# Design review: a nanobody against a DUF2293 protein

The starting design is a 120-residue nanobody that sits across two helices and their connecting loop in a DUF2293 domain-containing protein from candidate division NC10. All structures and changes in binding described here are predictions, not measurements.

Target: MAEGPRVIWITHKSGEHCGGCGAELFRGDFLQITREEGIRCMACAGLADLVYLPAGDQALTRRALAASPLSAIVVKFSRHRKRSERQGVLVAAAAIETAKQECERDAARREKGRERRRARDEAADREYVARFAERILELYPVCPRADADTIARHACEKYSGRVGRSAGAKQFNARAITLAVQAYIRHQYTSYDELLAQGLEPFEARPMVADRIKDLLYRWRGD

Starting nanobody: EVQLVESGGGLVQPGGSLRLSCTTSTSLSNLLVNGWYRQAPGKQRELVASILSSGKTKYADSMKGRFTISRDNARNTVFLEMNNLTTEDTAVYYCNAVRKGPSGPLIFYWGQGTQVTVSS

In silico complex, binder last:
């Protein structure tokens, strides 16, 4: 418990020699600093079979460390910051592979969950559209089927954007249906958008097309 | 049927002024909106100004207060006063009117256009 993970340094200079075997070390090599032998190469430190995993993916690094029976933290002295800074880890090659497989299983699990949610949302949307269109045709039997379907799909888009929190039956009451039909007629069956393009505000344009909207609503009711 | 006849176009130097007129074949009180549009060679027709039956005026942002739309109800005429003209104002200017049809739909009318050319 008193001893943390092994610390391995990246040397910034050449010409140093391993105190265990005498091997020359070059700039960028890994070394262990010891009290008794000074500098050790990776072979003398017993770490020659480990593989360097650079810092970057924290989940991969954490899992690789957990799966490796022998490991080390790799640091480099920063002259600018006057401190050691972690560069990565040394771990068994098998530990890296184990960690990669665990990361891949997590990603696959998350993708499968997203697929199930998407399927449920699509089914709910189909049910909403069918119900809304049915309600339109109950109130406005002469409304063309294509128009009713378009109105219902547009309403579904608004419902989905509200994260489905609206109370159910109120979205299908006569007032909600009539407002949706009125808005649709205004844009599709009047010159409302042309008036806006001439610079009119909505409150100025609406009265100019109101009789047309009322006439078409009356006709679609079928009396 | 409403007919619209533009006049007052012509050649003018940069910095100059010009007044366009649009005479309608019906009382302006029968019209919901009157407007001026313009079309430069190779460009889309764009709104310049409009005036509602209430007298309220609207202008395209690019006009920078250089243009004024007005009307004379007694003469069934709508005006566009253009000041500080530049070569970018060179275009055919069209008068437009909007009327409510007998059955309720809106009817849009267009004049033949009058050429405005700003050139040194």
């Amino acid at each position: 418990m008193a001893e943390g993970p092994r610390v391995i340094w990246i040397t910034h200079k050449s010409g140093e020699h391993c105190g265990g075997c005498g091997a020359e070390l070059f700039r960028g090599d890994f070394l262990q600093i010891t009290r008794e032998e000074g500098i050790r190469c990776m072979a003398c430190a017993g770490l020659a079979d480990l593989v360097y995993l650079p810092a970057g993916d924290q989940a991969l690094t954490r899992r690789a460390l957990a799966a490796s029976p022998l490991s080390a933290i790799v640091v480099k002295f920063s002259r600018h910051r006057k401190r050691s800074e972690r560069q990565g880890v040394l771990v068994a090659a098998a530990a890296i592979e184990t960690a990669k497989q665990e990361c891949e299983r997590d990603a696959a699990r998350r993708e499968k969950g997203r697929e199930r949610r998407r399927a449920r949302d699509e089914a709910a949307d189909r049910e909403y559209v069918a119900r809304f269109a049915e309600r339109i045709l109950e109130l406005y039997p002469v409304c063309p089927r294509a128009d009713a379907d378009t109105i219902a799909r547009h309403a579904c888009e608004k419902y989905s954007g509200r994260v489905g929190r609206s109370a159910g039956a109120k979205q299908f009451n006569a007032r909600a249906i009539t407002l949706a039909v009125q808005a649709y007629i205004r844009h599709q069956y009047t010159s409302y958008d042309e008036l806006l393009a001439q610079g009119l505000e909505p409150f100025e344009a609406r009265p100019m097309v109101a009789d047309r909207i009322k006439d078409l609503l009356y006709r679609w009711r079928g009396d | 049927e409403v007919q619209l006849v533009e006049s007052g176009g012509g050649l003018v130097q940069p910095g100059g002024s010009l007044r366009l007129s649009c005479t309608t074949s019906t009382s302006l009180s029968n019209l919901l909106v009157n407007g001026w549009y313009r079309q430069a060679p190779g460009k889309q027709r764009e709104l310049v100004a409009s005036i509602l039956s209430s007298g309220k005026t609207k202008y395209a942002d690019s006009m920078k207060g250089r243009f004024t739309i007005s009307r004379d109800n007694a003469r069934n005429t709508v005006f566009l006063e253009m000041n500080n003209l530049t070569t970018e104002d060179t275009a055919v200017y069209y008068c437009n009117a909007v009327r409510k049809g007998p059955s309720g739909p809106l009817i849009f009318y267009w004049g033949q256009g009058t050429q405005v050319t700003v050139s040194s």

Numbering runs sequentially along each chain, not by an antibody scheme.

Target Q198 is central, with hydrogen bonds to binder Y37 and N96, a backbone hydrogen bond to S50, and packing against L47. Binder L32, V33 and L52 cover the hydrophobic patch at target L200 and M208, while L106 and F108 lie along target S191, E194 and L195. Binder K56, K58 and K100 form salt bridges with the target's acidic E201, E204 and D211.

## V33→R and N96→P

V33→R with N96→P is predicted to weaken binding. In the incumbent, the best design so far, V33 packs against target L200 and M208, and N96 hydrogen-bonds to target Q198. The candidate cannot be placed reliably, but arginine would bring charge to a hydrophobic patch, and proline lacks asparagine's side-chain amide.

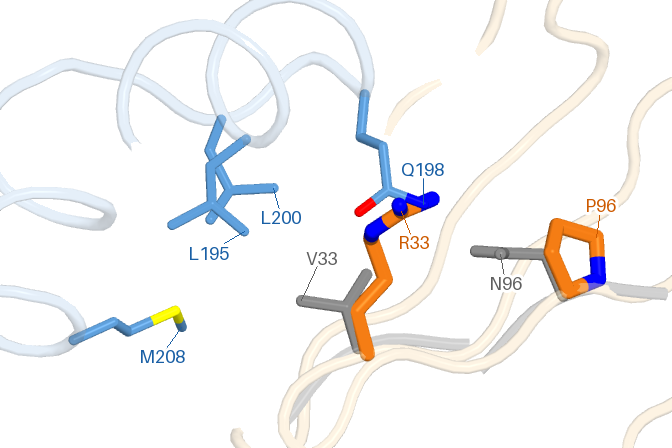
V33→R and N96→P overlaid on the incumbent's pose near target L195, Q198, L200 and M208, with old side chains gray, new ones orange and target residues blue. Each close-up shows one of several predicted models, with close polar atoms joined by dashes; a bond that most other predictions lack is treated as absent in the text.

## N34→T and L52→I

Together, N34→T and L52→I destabilize the modelled complex. Binder N34 has no consistent target contact, whereas L52 rests against target L200 and E204. Both replacements branch close to the backbone and may fit less well, though the candidate's pose is uncertain.

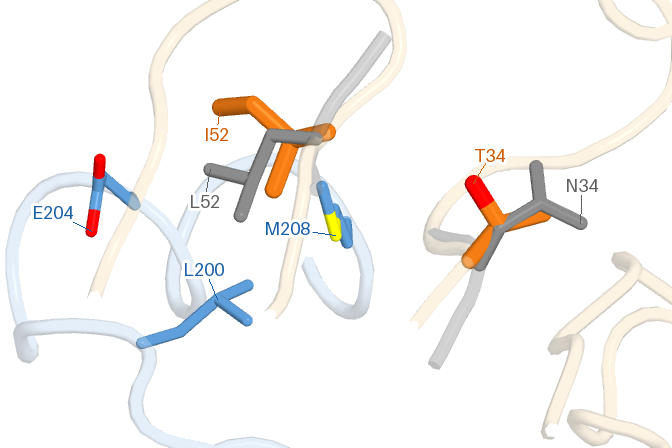
L52→I and N34→T with target L200, E204 and M208.

## V33→L and L106→Q

Think of V33→L with L106→Q as a predicted downgrade. No dependable pose emerges. Leucine may crowd valine's place beside target L200 and M208, and polar glutamine may be a poor replacement for L106 against target S191 and L195.

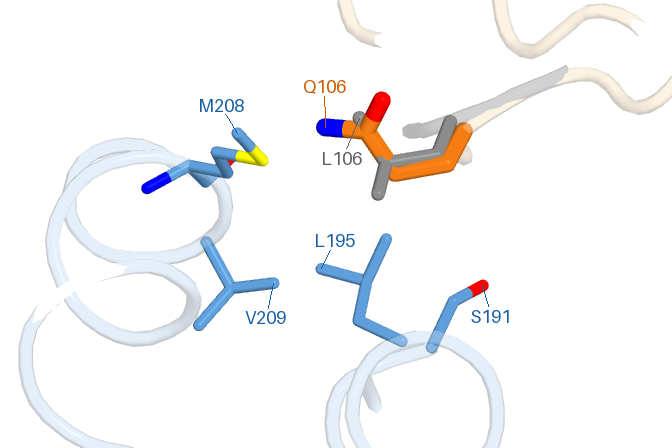
L106→Q overlaid on the incumbent's pose beside target S191, L195, M208 and V209.

## S50→Y and L106→P

The binder takes S50→Y and L106→P, and computed binding suffers. Tyrosine is probably too long to keep serine's hydrogen bond to the target Q198 backbone, while proline could bend CDR3 away from target S191 and L195. The modelled geometry is too uncertain to confirm either idea.

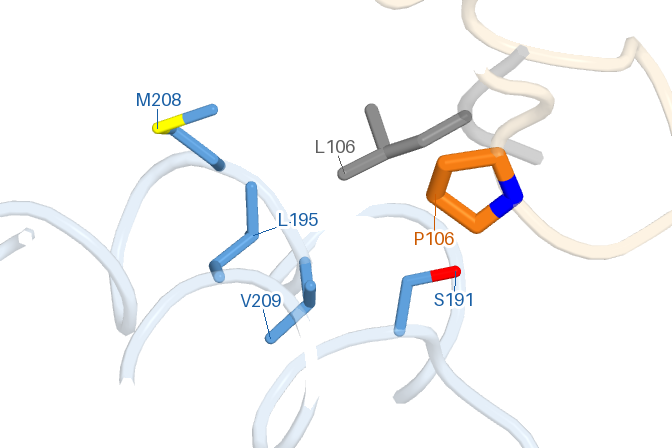
L106→P with target S191, L195, M208 and V209.

## K58→L and F108→N

The predicted effect of K58→L with F108→N is unfavorable. Leucine cannot reproduce K58's salt bridges to target E201 and E204 or its hydrogen bond to the target G199 backbone. Asparagine offers less surface than F108 for packing against target S191 and E194. Either loss could matter, and the new pose is unresolved.

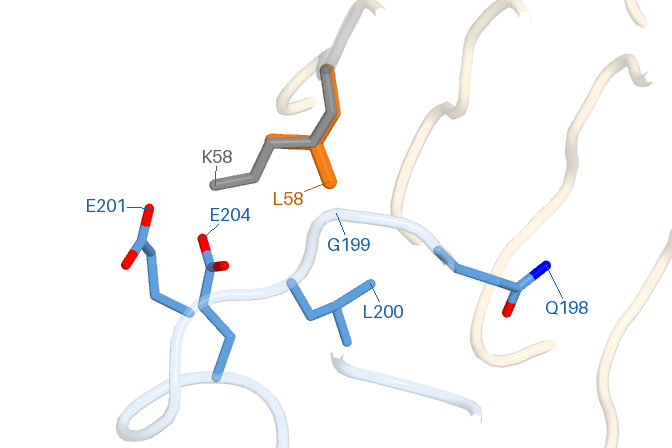
K58→L overlaid on the incumbent's pose near target Q198, G199, L200, E201 and E204.

## L32→F, K56→R and F108→Y

L32→F, K56→R and F108→Y together are expected to weaken binding. In the incumbent, L32 meets target M208, K56 pairs with target E204, and F108 lies against target S191 and E194. Each substitution keeps similar chemistry but adds bulk, so crowding is plausible, although there is no trustworthy pose to check.

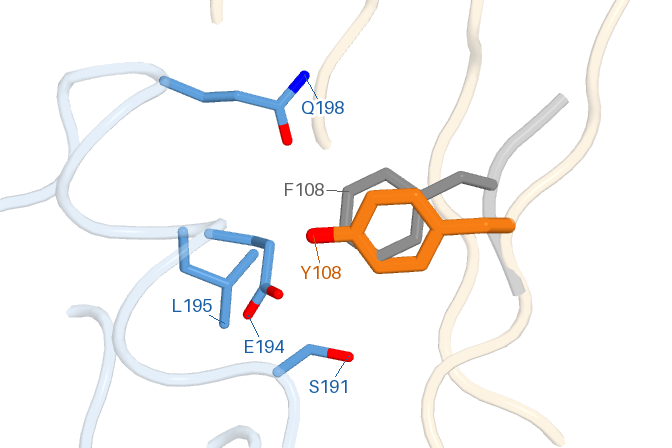
F108→Y with target S191, E194, L195 and Q198.

## L32→N and G101→A

L32→N with G101→A stabilizes the predicted complex, and this candidate becomes the incumbent. N32 packs against target M208 as leucine does, and binder position 101 has no lasting target contact before or after. Alanine may stiffen CDR3, but neither substitution is tested alone.

Nearby contacts shift. Binder V33 leaves target L200 and M208 to join S50 in packing against target Q198. Binder K58 gains a hydrogen bond to the target A197 backbone, and L52 loses contact with target E204. These exchanges do not clearly explain the gain.

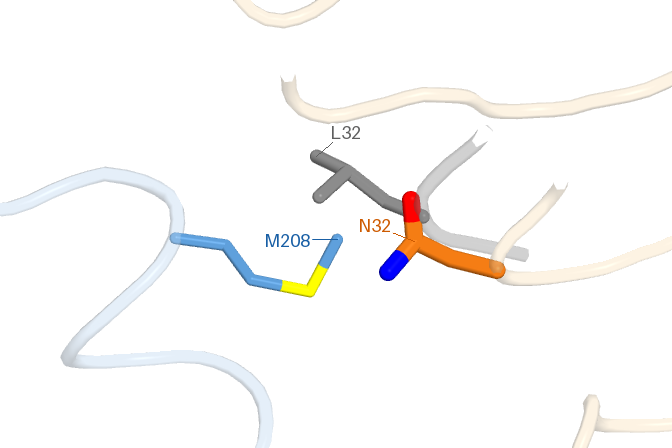
L32→N beside target M208.

## V33→P and P105→E

V33→P with P105→E amounts to a downgrade in modelled binding. The incumbent's V33 touches target Q198, while P105 has no steady partner. Adding one proline and removing another could reshape both loops, but without a reliable pose the cause stays open.

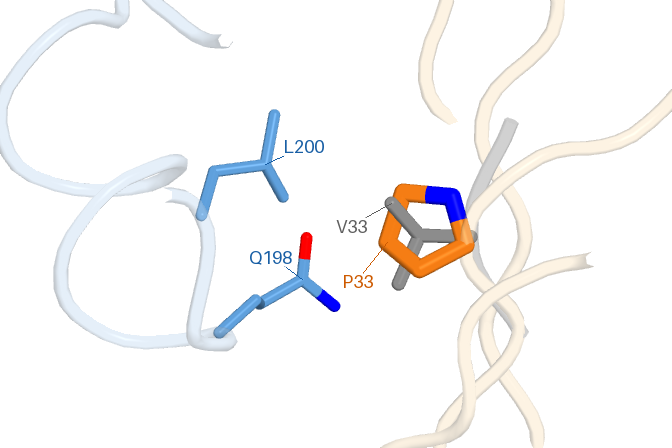
V33→P overlaid on the incumbent's pose beside target Q198 and L200.

## V33→P and G104→H

With V33→P and G104→H, predicted binding is severely impaired. Valine's packing against target Q198 is again at stake, and binder G104, which has no stable target contact, gives way to a larger, less flexible residue. The candidate has no convincing placement, so contacts cannot explain the size of the drop.

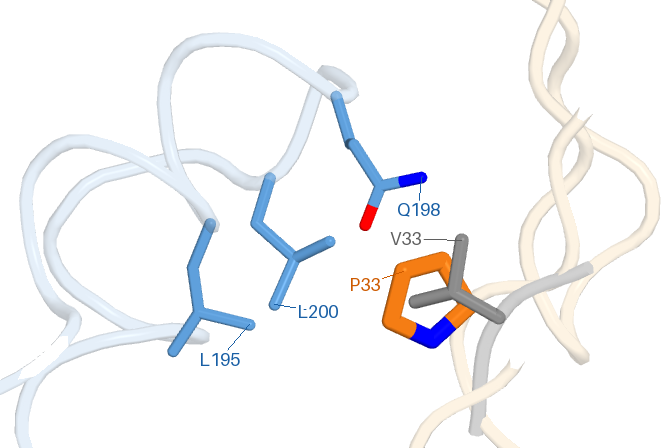
V33→P with target L195, Q198 and L200.

## S50→T and R99→K

The computed effect of S50→T with R99→K is favorable, and both are carried forward. T50 keeps serine's packing and backbone hydrogen bond at target Q198 while adding a methyl group. Neither residue at binder position 99 engages the target consistently.

Binder V33 regains target L200 and M208, and L52 regains target E204, while the hydrogen bonds from Y37 to target Q198 and from K58 to target A197 disappear. Better packing may outweigh those losses, though the credit belongs to the pair.

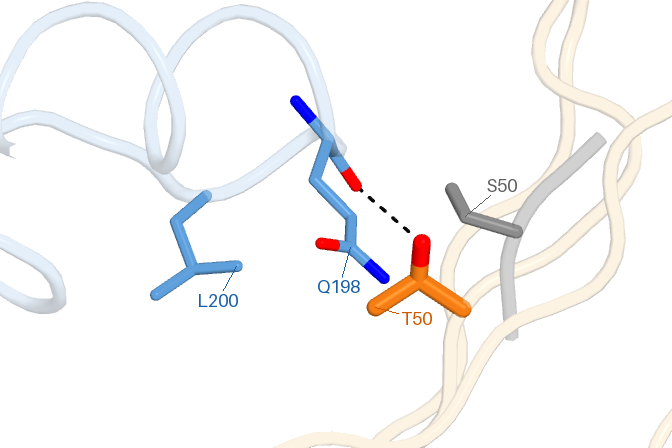
S50→T with target Q198 and L200.

## V33→P, G104→H and P105→E

Combining V33→P, G104→H and P105→E strengthens predicted binding and gives a new incumbent. Unlike glycine, H104 packs against target D211 and R212 and hydrogen-bonds to target D215. Where P105 only grazes target R212, E105 packs against it and forms a salt bridge.

CDR1 gives up some contact: P33 keeps target L200 but loses Q198 and M208, and binder N32 also leaves target M208. The CDR3 gains plausibly compensate. All three substitutions appear in earlier losing pairs, so H104 and E105 may need each other, or may depend on the T50 and K99 now present.

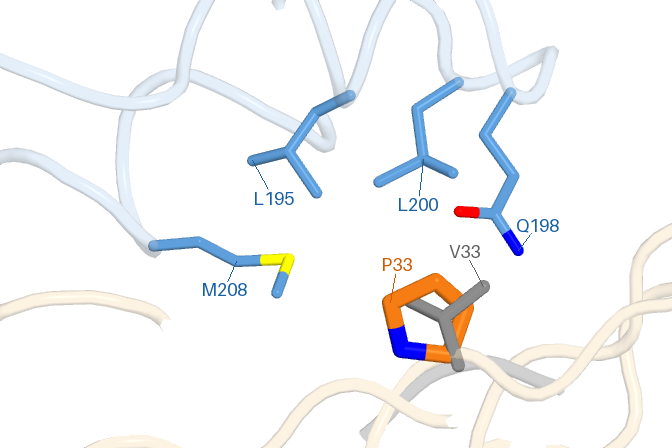
V33→P with target L195, Q198, L200 and M208.

## T50→P, L52→D and E105→Y

T50→P, L52→D and E105→Y greatly destabilize the modelled complex. The pose is uncertain, but chemistry suggests several costs. Proline removes the hydroxyl suited to the target Q198 backbone. Aspartate puts negative charge where leucine meets target L200 and acidic E204, and tyrosine cannot keep the salt bridge to target R212.

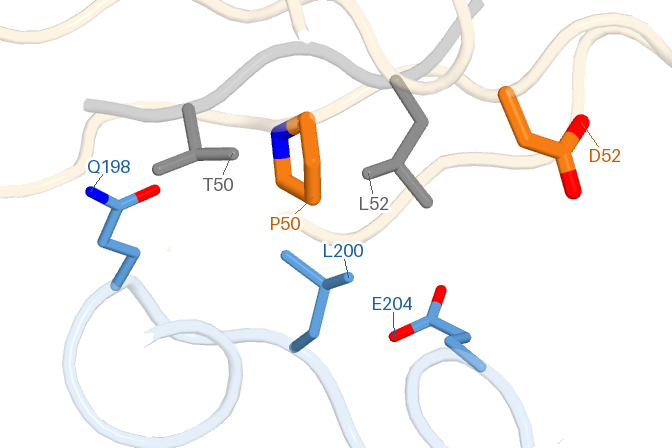
T50→P and L52→D with target Q198, L200 and E204.

## T50→V and E105→D

Consider T50→V with E105→D a predicted downgrade. Valine resembles threonine in shape but lacks its hydroxyl, so it loses the backbone hydrogen bond and only brushes target Q198 and L200. The shorter D105 keeps the salt bridge to target R212 without the packing. Binder Y37 recovers its hydrogen bond to target Q198, but P33 loses target L200. Shape and charge alone seem insufficient here.

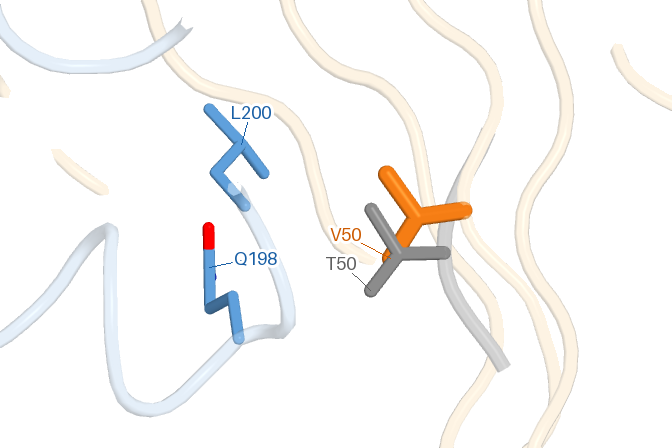
T50→V with target Q198 and L200.

## K58→L and S103→Y

After K58→L and S103→Y, computed binding falls sharply. L58 trades lysine's salt bridge with target E204 for packing against target G199 and L200. Binder S103 skims target R212 and D215, Y103 skims only R212, and binder P33 loses target L200. Both candidates carrying K58→L fare worse, suggesting that the charge matters, though neither isolates it.

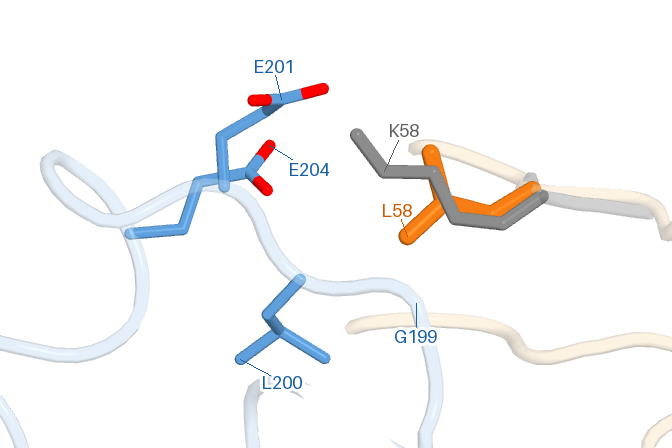
K58→L with target G199, L200, E201 and E204.

## The resulting design

The best design carries L32→N, V33→P, S50→T, R99→K, G101→A, G104→H and P105→E. It is predicted to bind far better than the start, with a confidently modelled interface.

Final nanobody: EVQLVESGGGLVQPGGSLRLSCTTSTSLSNLNPNGWYRQAPGKQRELVATILSSGKTKYADSMKGRFTISRDNARNTVFLEMNNLTTEDTAVYYCNAVKKAPSHELIFYWGQGTQVTVSS

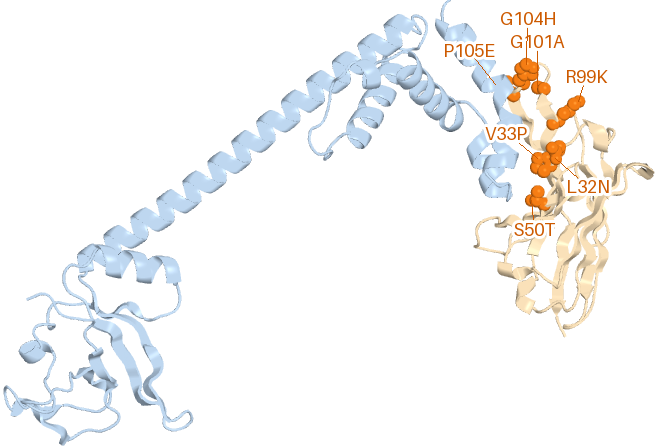
The final complex, with the target pale blue, the binder pale orange and side chains that differ from the start as orange spheres.

## What this target wants

The predictions favor surrounding target Q198 with a small hydroxyl-bearing residue at binder position 50, an amide at 96, and packing from Y37 and L47. They favor nonpolar binder residues at 33 and 52 against target L200, with L106 and F108 covering target S191, E194, L195 and M208.

They also favor complementary polar groups: binder lysines at 56 and 58 for target E204, lysine at 100 for target D211, and H104 together with E105 for target D215 and R212.

Candidates fare worse in the models when they put charge at binder position 33 or 52, remove the hydroxyl at 50 or the lysine at 58, or replace L106 with glutamine or proline. Every substitution is tested alongside others, so these preferences are inferences that may change with the surrounding sequence.